User: The target is PTS sugar transporter subunit IIA.

Target sequence: MSHPITTPEIVIVEIDAQTKEQAVRQLAEKLLAAGRLTALDAYLEAVAAREEHFPTGIEGGVAIPHAQSDLVTIPSVAVATTSKGIDFGADDGASHLIFLIAAPASGENTHLEILGSLARKIMHEEFRDRLRAESDPAEIASIVTKEVQK

Starting minibinder sequence: MSEKSKQFLKKLNKAKSLFEQIKAKPELSKELARQFLRAALDVGTFRSKNKISPDLVEEAEDTMKDFVLYVHN

The predicted pose of the binder on its target:
């Protein structure tokens, strides 16, 4: 049984967050509310630890915060857009597209597949621009699921 | 090979060389990672402005994938 990695319920258009910690928390709260995450604070700790190891801001206005965790029930990509931007540590400025990648620890290949597929897509300006311009969470979820999920 | 394909490959080879330097170090160098990301973005921008064969584009996509999996796995 294959669940979509992104649904409208885990997409935030124009997220109201000033810091990467606030943005990640709001996205993880969406995962929790959608039944994709079983415990919020422990999961946030895992994401923060991974971010401390190497910041996930990528040039071109994208961030890919992530953690594998047994707290995740369904492999997910939660998405936020922000025209103001949030500092995820990229040298060329703020991130305007934030992909929180959540996968179960036992789903090692699923995690790598999502991360790798997303990595291939985010280098392309038209992929980033299409998502940044979209105001409909359902359309964002459709684009990400179609382009990233196999 | 066309002039645009030669320019694309020059940019791609710069990114690949930076990735090899990253892999050669015992600890992850944030400065080299930053340089790689700038080079990879330049490849993507050049591709968006020019017709580049699907095979070369796939090679660039694989380079970005390999970097991200190396750094973030």
């Amino acid at each position: 049984m294959s669940h979509p990695i992104t649904t409208p319920e885990i997409v935030i258009v124009e997220i109201d967050a000033q810091t990467k910690e606030q943005a990640v928390r709001q996205l993880a709260e969406k995962l929790l509310a959608a039944g994709r995450l079983t415990a919020l604070d422990a999961y946030l700790e895992a994401v923060a630890a991974r971010e401390e190891h190497f910041p996930t801001g990528i040039e071109g206005g994208v961030a890919i915060p992530h953690a594998q965790s047994d707290l995740v029930t369904i492999p997910s990509v939660a998405v936020a857009t922000t025209s103001k931007g949030i500092d995820f540590g990229a040298d060329d400025g703020a991130s305007h597209l934030i992909f929180l990648i959540a996968a179960p620890a036992s789903g090692e290949n699923t995690h790598l597949e999502i991360l790798g597929s997303l990595a291939r897509k985010i280098m392309h300006e038209e992929f980033r621009d299409r998502l940044r311009a979209e105001s409909d969470p359902a359309e964002i979820a459709s684009i990400v699921t179609k382009e990233v999920q196999k | 090979m066309s002039e645009k394909s030669k320019q694309f490959l020059k940019k791609l080879n710069k990114a690949k060389s930076l990735f090899e330097q990253i892999k050669a170090k015992p600890e992850l160098s944030k400065e080299l990672a930053r340089q790689f990301l700038r080079a990879a973005l330049d490849v993507g921008t050049f591709r968006s402005k020019n017709k580049i064969s699907p095979d070369l584009v796939e090679e660039a996509e694989d380079t970005m994938k390999d970097f991200v999996l190396y750094v973030h796995n």

Model: All structures and outcomes here are computed rather than measured, with each effect drawn from a comparison of predicted interfaces.

User: Is the A40G mutant predicted to bind more strongly than the starting design, or more weakly?

Model: Neither; predicted binding is about equal, so the start remains the incumbent, our best design so far. Binder A40, in helix 2, only grazes target M123, and glycine makes no lasting contact. Some packing by binder L37, L41 and M64 also lapses, at no evident cost.

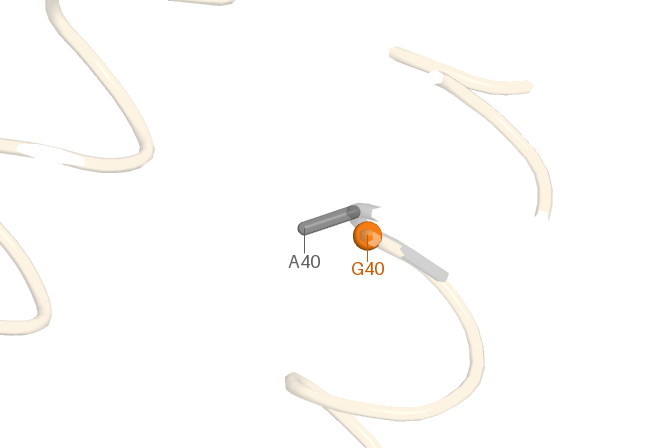
A40G, with the old side chain gray and the new one orange; target residues, otherwise blue, are too distant to appear. Each close-up shows one of several predicted models, with close polar atoms joined by dashes; the text counts only contacts that most of the models share.

User: Would the S29D mutant be expected to lose grip on the target?

Model: No, its predicted grip tightens, and it becomes the incumbent. Neither serine nor aspartate at this binder loop position steadily touches the target, so the contacts don't explain the gain.

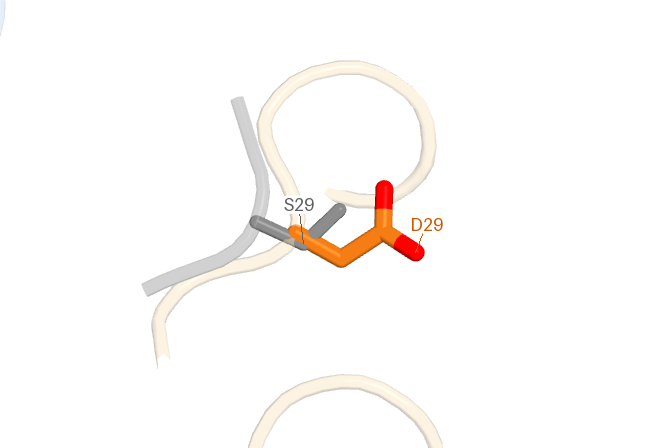
S29D, with no target residue near enough to draw.

User: Say we add V57M and L69A. Gain, loss or no real change?

Model: A large predicted loss, and the binder docks differently. In its helix 3, V57 brushes target H124 and L69 rests against target L115 and G116; neither replacement keeps those contacts. Losing the leucine's hydrophobic bulk may matter, but the substitutions aren't tested separately.

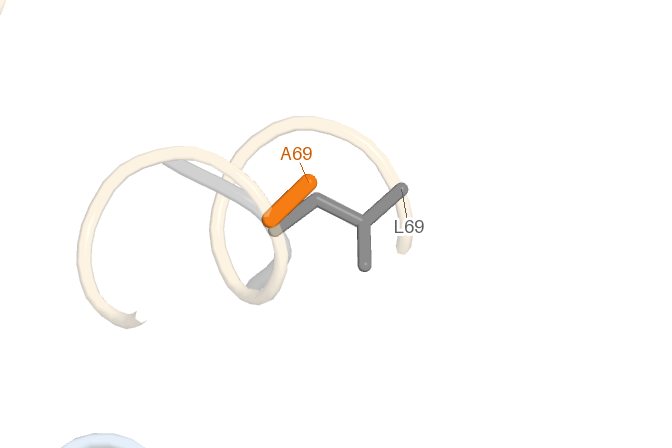
L69A, with the old binder overlaid on the new pose and no target residue within drawing range.

User: Do S2T and H72M disrupt the modelled association?

Model: No, they are predicted to promote it, and both join S29D in the incumbent. Binder loop position 2 has no stable contact either way. In helix 3, M72 keeps the histidine's packing against target F54 and T56 and its backbone hydrogen bond to target H66, while trading packing on H66 for target I58 and I64. Binder L37 leaves target E59. Flexible, nonpolar methionine plausibly suits those isoleucines, though the credit belongs to the pair.

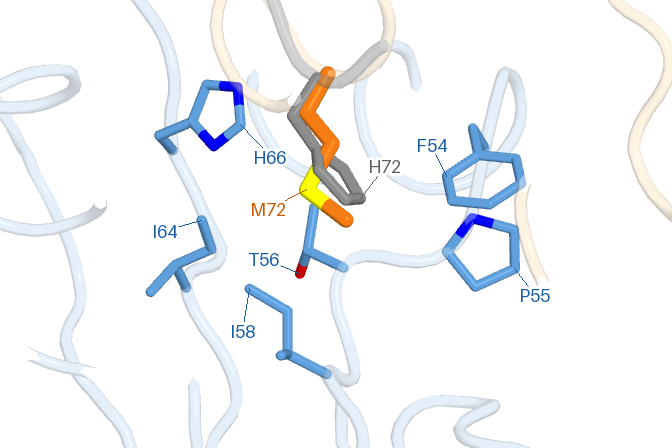
H72M among target F54, T56, I58, I64 and H66.

User: Do D62S and K65E strengthen the predicted hold?

Model: No, predicted binding stays roughly level, so neither is kept. In binder helix 3, S62 gives up the salt bridge to target R120, but E65 forms one while still lying against target G116 and R120. Binder E58 also pairs with that arginine, suggesting that nearby acids can cover for each other.

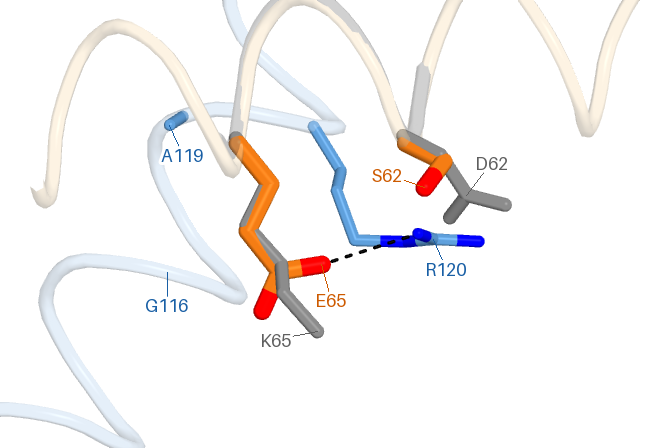
K65E and D62S beside target G116, A119 and R120.

User: What does R38Q do to binding?

Model: It weakens predicted binding. Binder R38, in helix 2, leans on target E59 and forms a salt bridge with target D91. Neutral glutamine loses the bridge and only skims E59, which also loses its bridge to binder R34. This acidic loop region appears to favor positive charge.

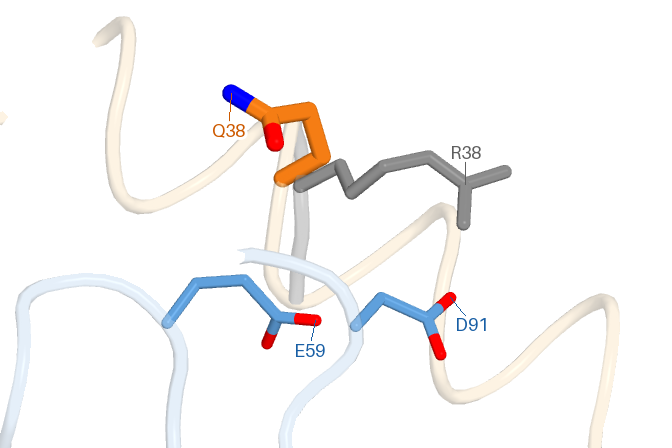
R38Q near target E59 and D91.

User: Is V71A modelled as stronger or weaker than the incumbent?

Model: Neither; its predicted binding is equivalent, and the incumbent stands. Binder V71, in helix 3, sits against target F54, which the shorter alanine hardly reaches. Binder M64 picks up target I122 while binder M72 loses target I64, so the packing may simply redistribute.

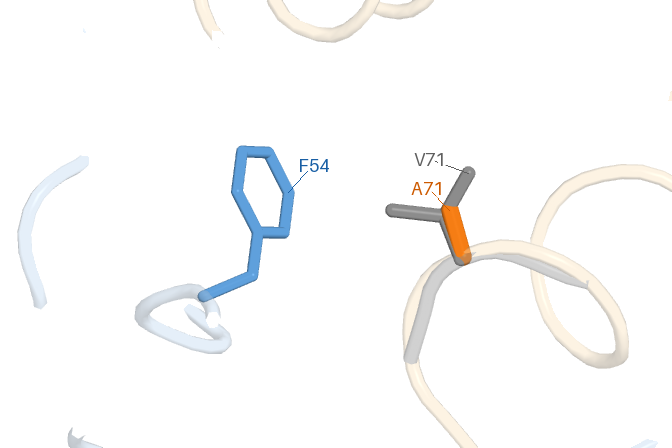
V71A next to target F54.

User: Would L37H with N73E loosen the predicted grip?

Model: Yes, the modelled grip loosens greatly. Binder L37, in helix 2, nestles against target F54 and I58; histidine keeps I58 and hydrogen-bonds to target E59, but loses F54. At the binder's tip, N73 packs against target L112, whereas glutamate only grazes it and target H111. Binder R34 also loses target F54 and its backbone partners, target P55 and G57. Disturbing that network may explain the drop, though neither substitution can be singled out.

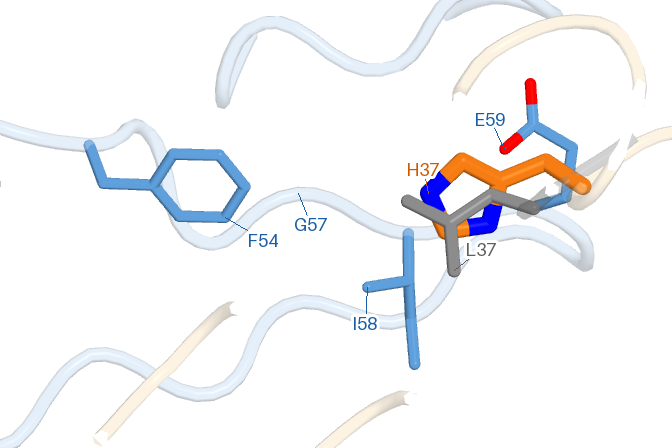
L37H with target F54, G57, I58 and E59.

User: Suppose we introduce R47W and V68H. Gain, loss or little change?

Model: A predicted loss. In binder helix 2, W47 still touches target H124 but lacks the arginine's hydrogen bond to it and salt bridge to target E126. In helix 3, V68 meets target L115 and A119; histidine swaps L115 for target I58, which binder L37, M64 and M72 all lose. A polar ring may be crowding this hydrophobic cluster, though the pair leaves that unproven.

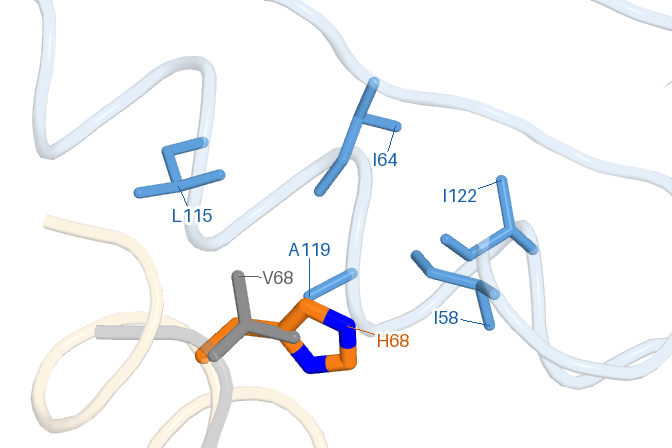
V68H amid target I58, I64, L115, A119 and I122.

User: Does S48A disrupt association?

Model: No, predicted association is unaffected, and serine stays. Binder S48, in helix 2, makes glancing contact with target E125 and E126. Alanine settles against E125, apparently adding little.

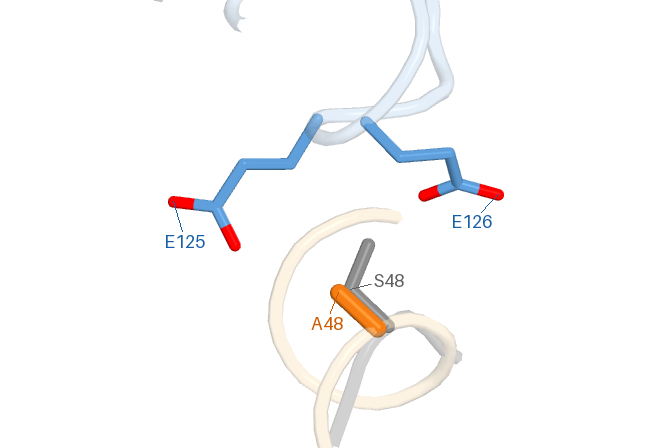
S48A beside target E125 and E126.

User: Do R34A and K65I strengthen the modelled hold?

Model: No, predicted binding gets much weaker. Binder R34, in helix 2, lies against target F54 and D91, hydrogen-bonds to the target backbone at P55, G57 and G89, and forms a salt bridge with target E59. Alanine retains only the D91 contact. Binder I65 keeps the lysine's contacts with target G116 and R120, although binder D62 loses its bridge to R120. The missing arginine network is a plausible cause, but this mutant doesn't isolate it.

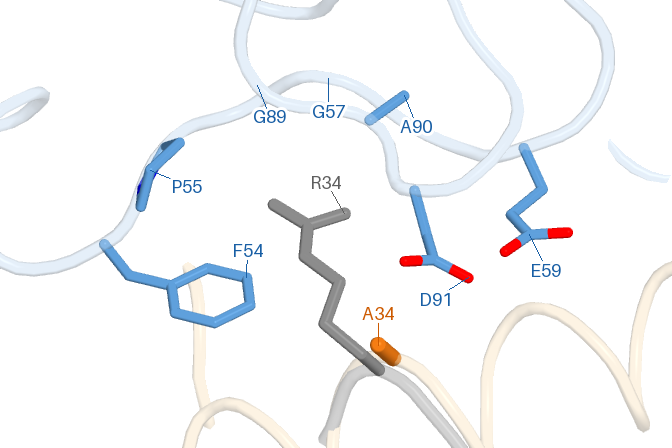
R34A with target F54, P55, G57, E59, G89 and D91.

User: What does R34V do to binding?

Model: It sharply weakens predicted binding, and the mutant cannot be placed reliably on the target. Valine's short, nonpolar side chain can supply neither hydrogen bonds nor charge, which supports reading binder R34 as an anchor.

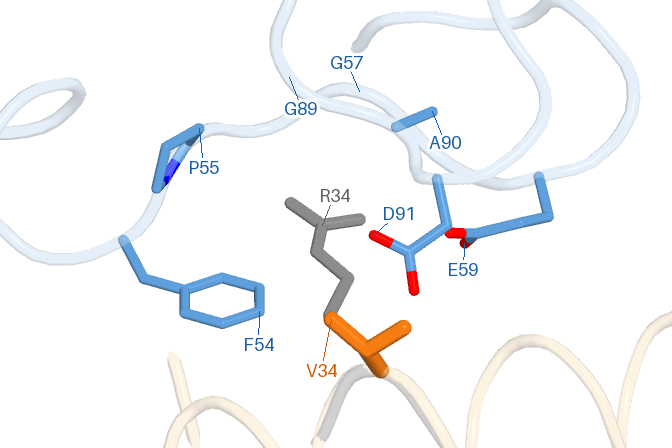
R34V overlaid on the earlier pose, near target F54, P55, G57, E59, G89 and D91.

User: Is the mutant with L28V and A60P predicted to be stronger or weaker than the incumbent?

Model: Far weaker, by prediction. Binder loop residue L28 reaches target F54, while valine has no steady contact. P60 touches target M123 as alanine does, but binder R47 loses target H124 and E126. Proline may distort binder helix 3, though either substitution could contribute.

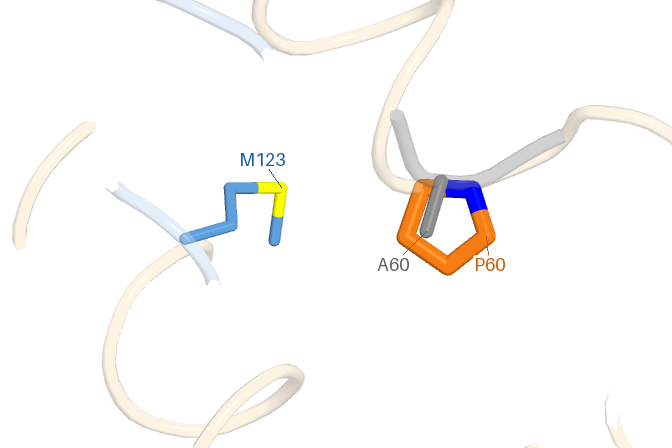
A60P against target M123.

User: Would R47G be expected to lose grip?

Model: No, its predicted grip is about the same, and the incumbent is unchanged. Glycine loses the hydrogen bond and packing with target H124 and the salt bridge to target E126. These seem dispensable, so their loss probably doesn't explain the earlier mutants that break them.

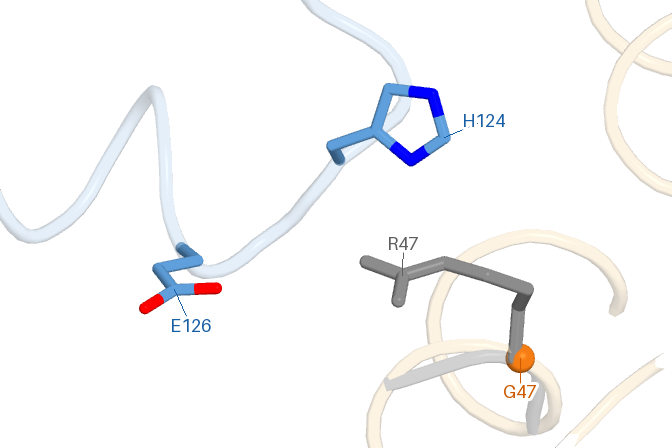
R47G near target H124 and E126.

User: Say we make E61I. Gain, loss or no real change?

Model: A predicted loss. In binder helix 3, isoleucine keeps the glutamate's packing against target R120 and M123 but forfeits its salt bridge to R120 and hydrogen bond to target H124. Binder E58 pairs with R120 instead, apparently without making up the difference.

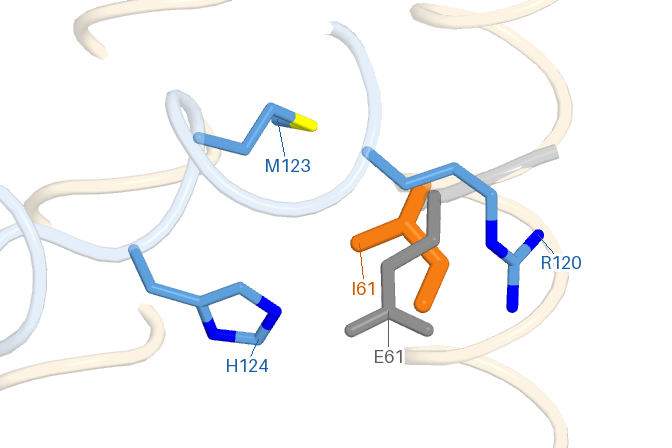
E61I with target R120, M123 and H124.

User: Does M72F disrupt association?

Model: No, computed association is essentially unaffected, and methionine stays. Phenylalanine covers the same target F54, T56, I58 and I64, adding packing on target H66 and a backbone hydrogen bond to target R50, while binder L37 loses target F54. The site seems to accept either large nonpolar side chain.

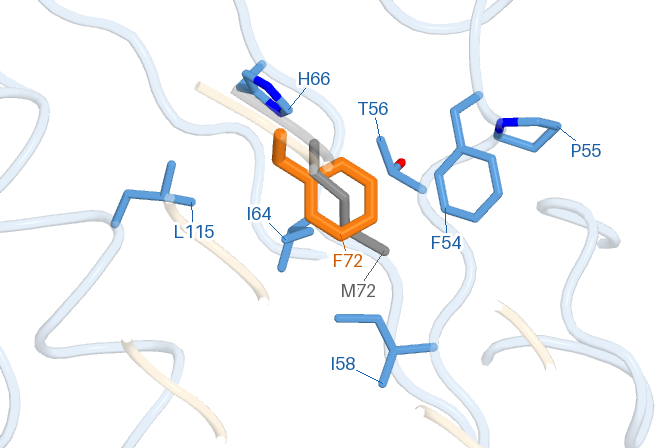
M72F among target F54, T56, I58, I64 and H66.

User: Does L28I strengthen the predicted hold?

Model: No, predicted binding holds steady, so leucine remains. Isoleucine, similar in size and hydrophobicity, also meets target F54. Binder N73 slips off target L112 with no evident penalty.

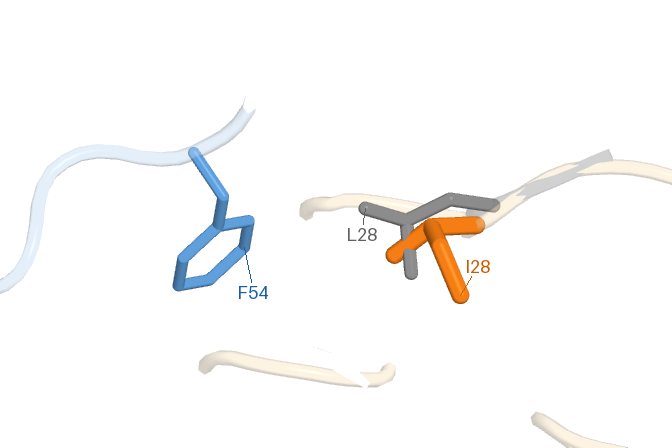
L28I beside target F54.

User: Which design is best overall, and what does this target want?

Model: The incumbent, carrying S2T, S29D and H72M, is predicted to bind far better than the start, with a confidently modelled interface.

Final sequence: MTEKSKQFLKKLNKAKSLFEQIKAKPELDKELARQFLRAALDVGTFRSKNKISPDLVEEAEDTMKDFVLYVMN

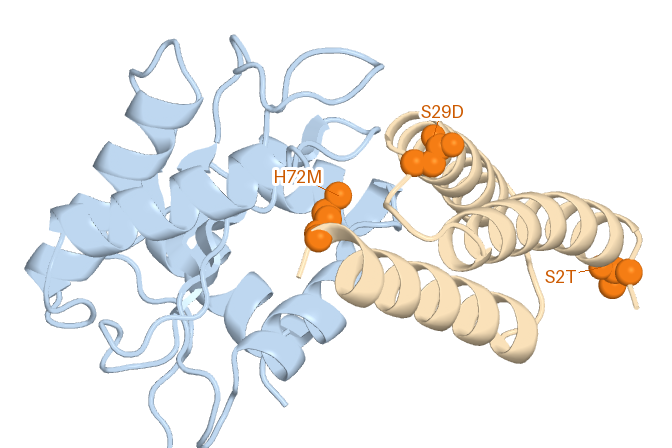
The final complex, with the target pale blue, the binder pale orange and side chains that differ from the start as orange spheres.

The predictions favor arginines at binder positions 34 and 38, facing the target's E59 and D91 loops, and glutamate at 61, facing target R120 and H124. They also favor aspartate at binder 29, for unexplained reasons, and accept methionine or phenylalanine at 72, against target F54, I58 and I64.

Less directly, paired substitutions suggest keeping binder 28, 37, 68 and 69 hydrophobic and large enough to reach the surface formed by target F54, I58 and L115. Binder 40, 47, 48 and 71 tolerate smaller residues. The predictions argue against neutralizing binder 34, 38 or 61 and, more tentatively, against histidine in the hydrophobic cluster or proline in helix 3.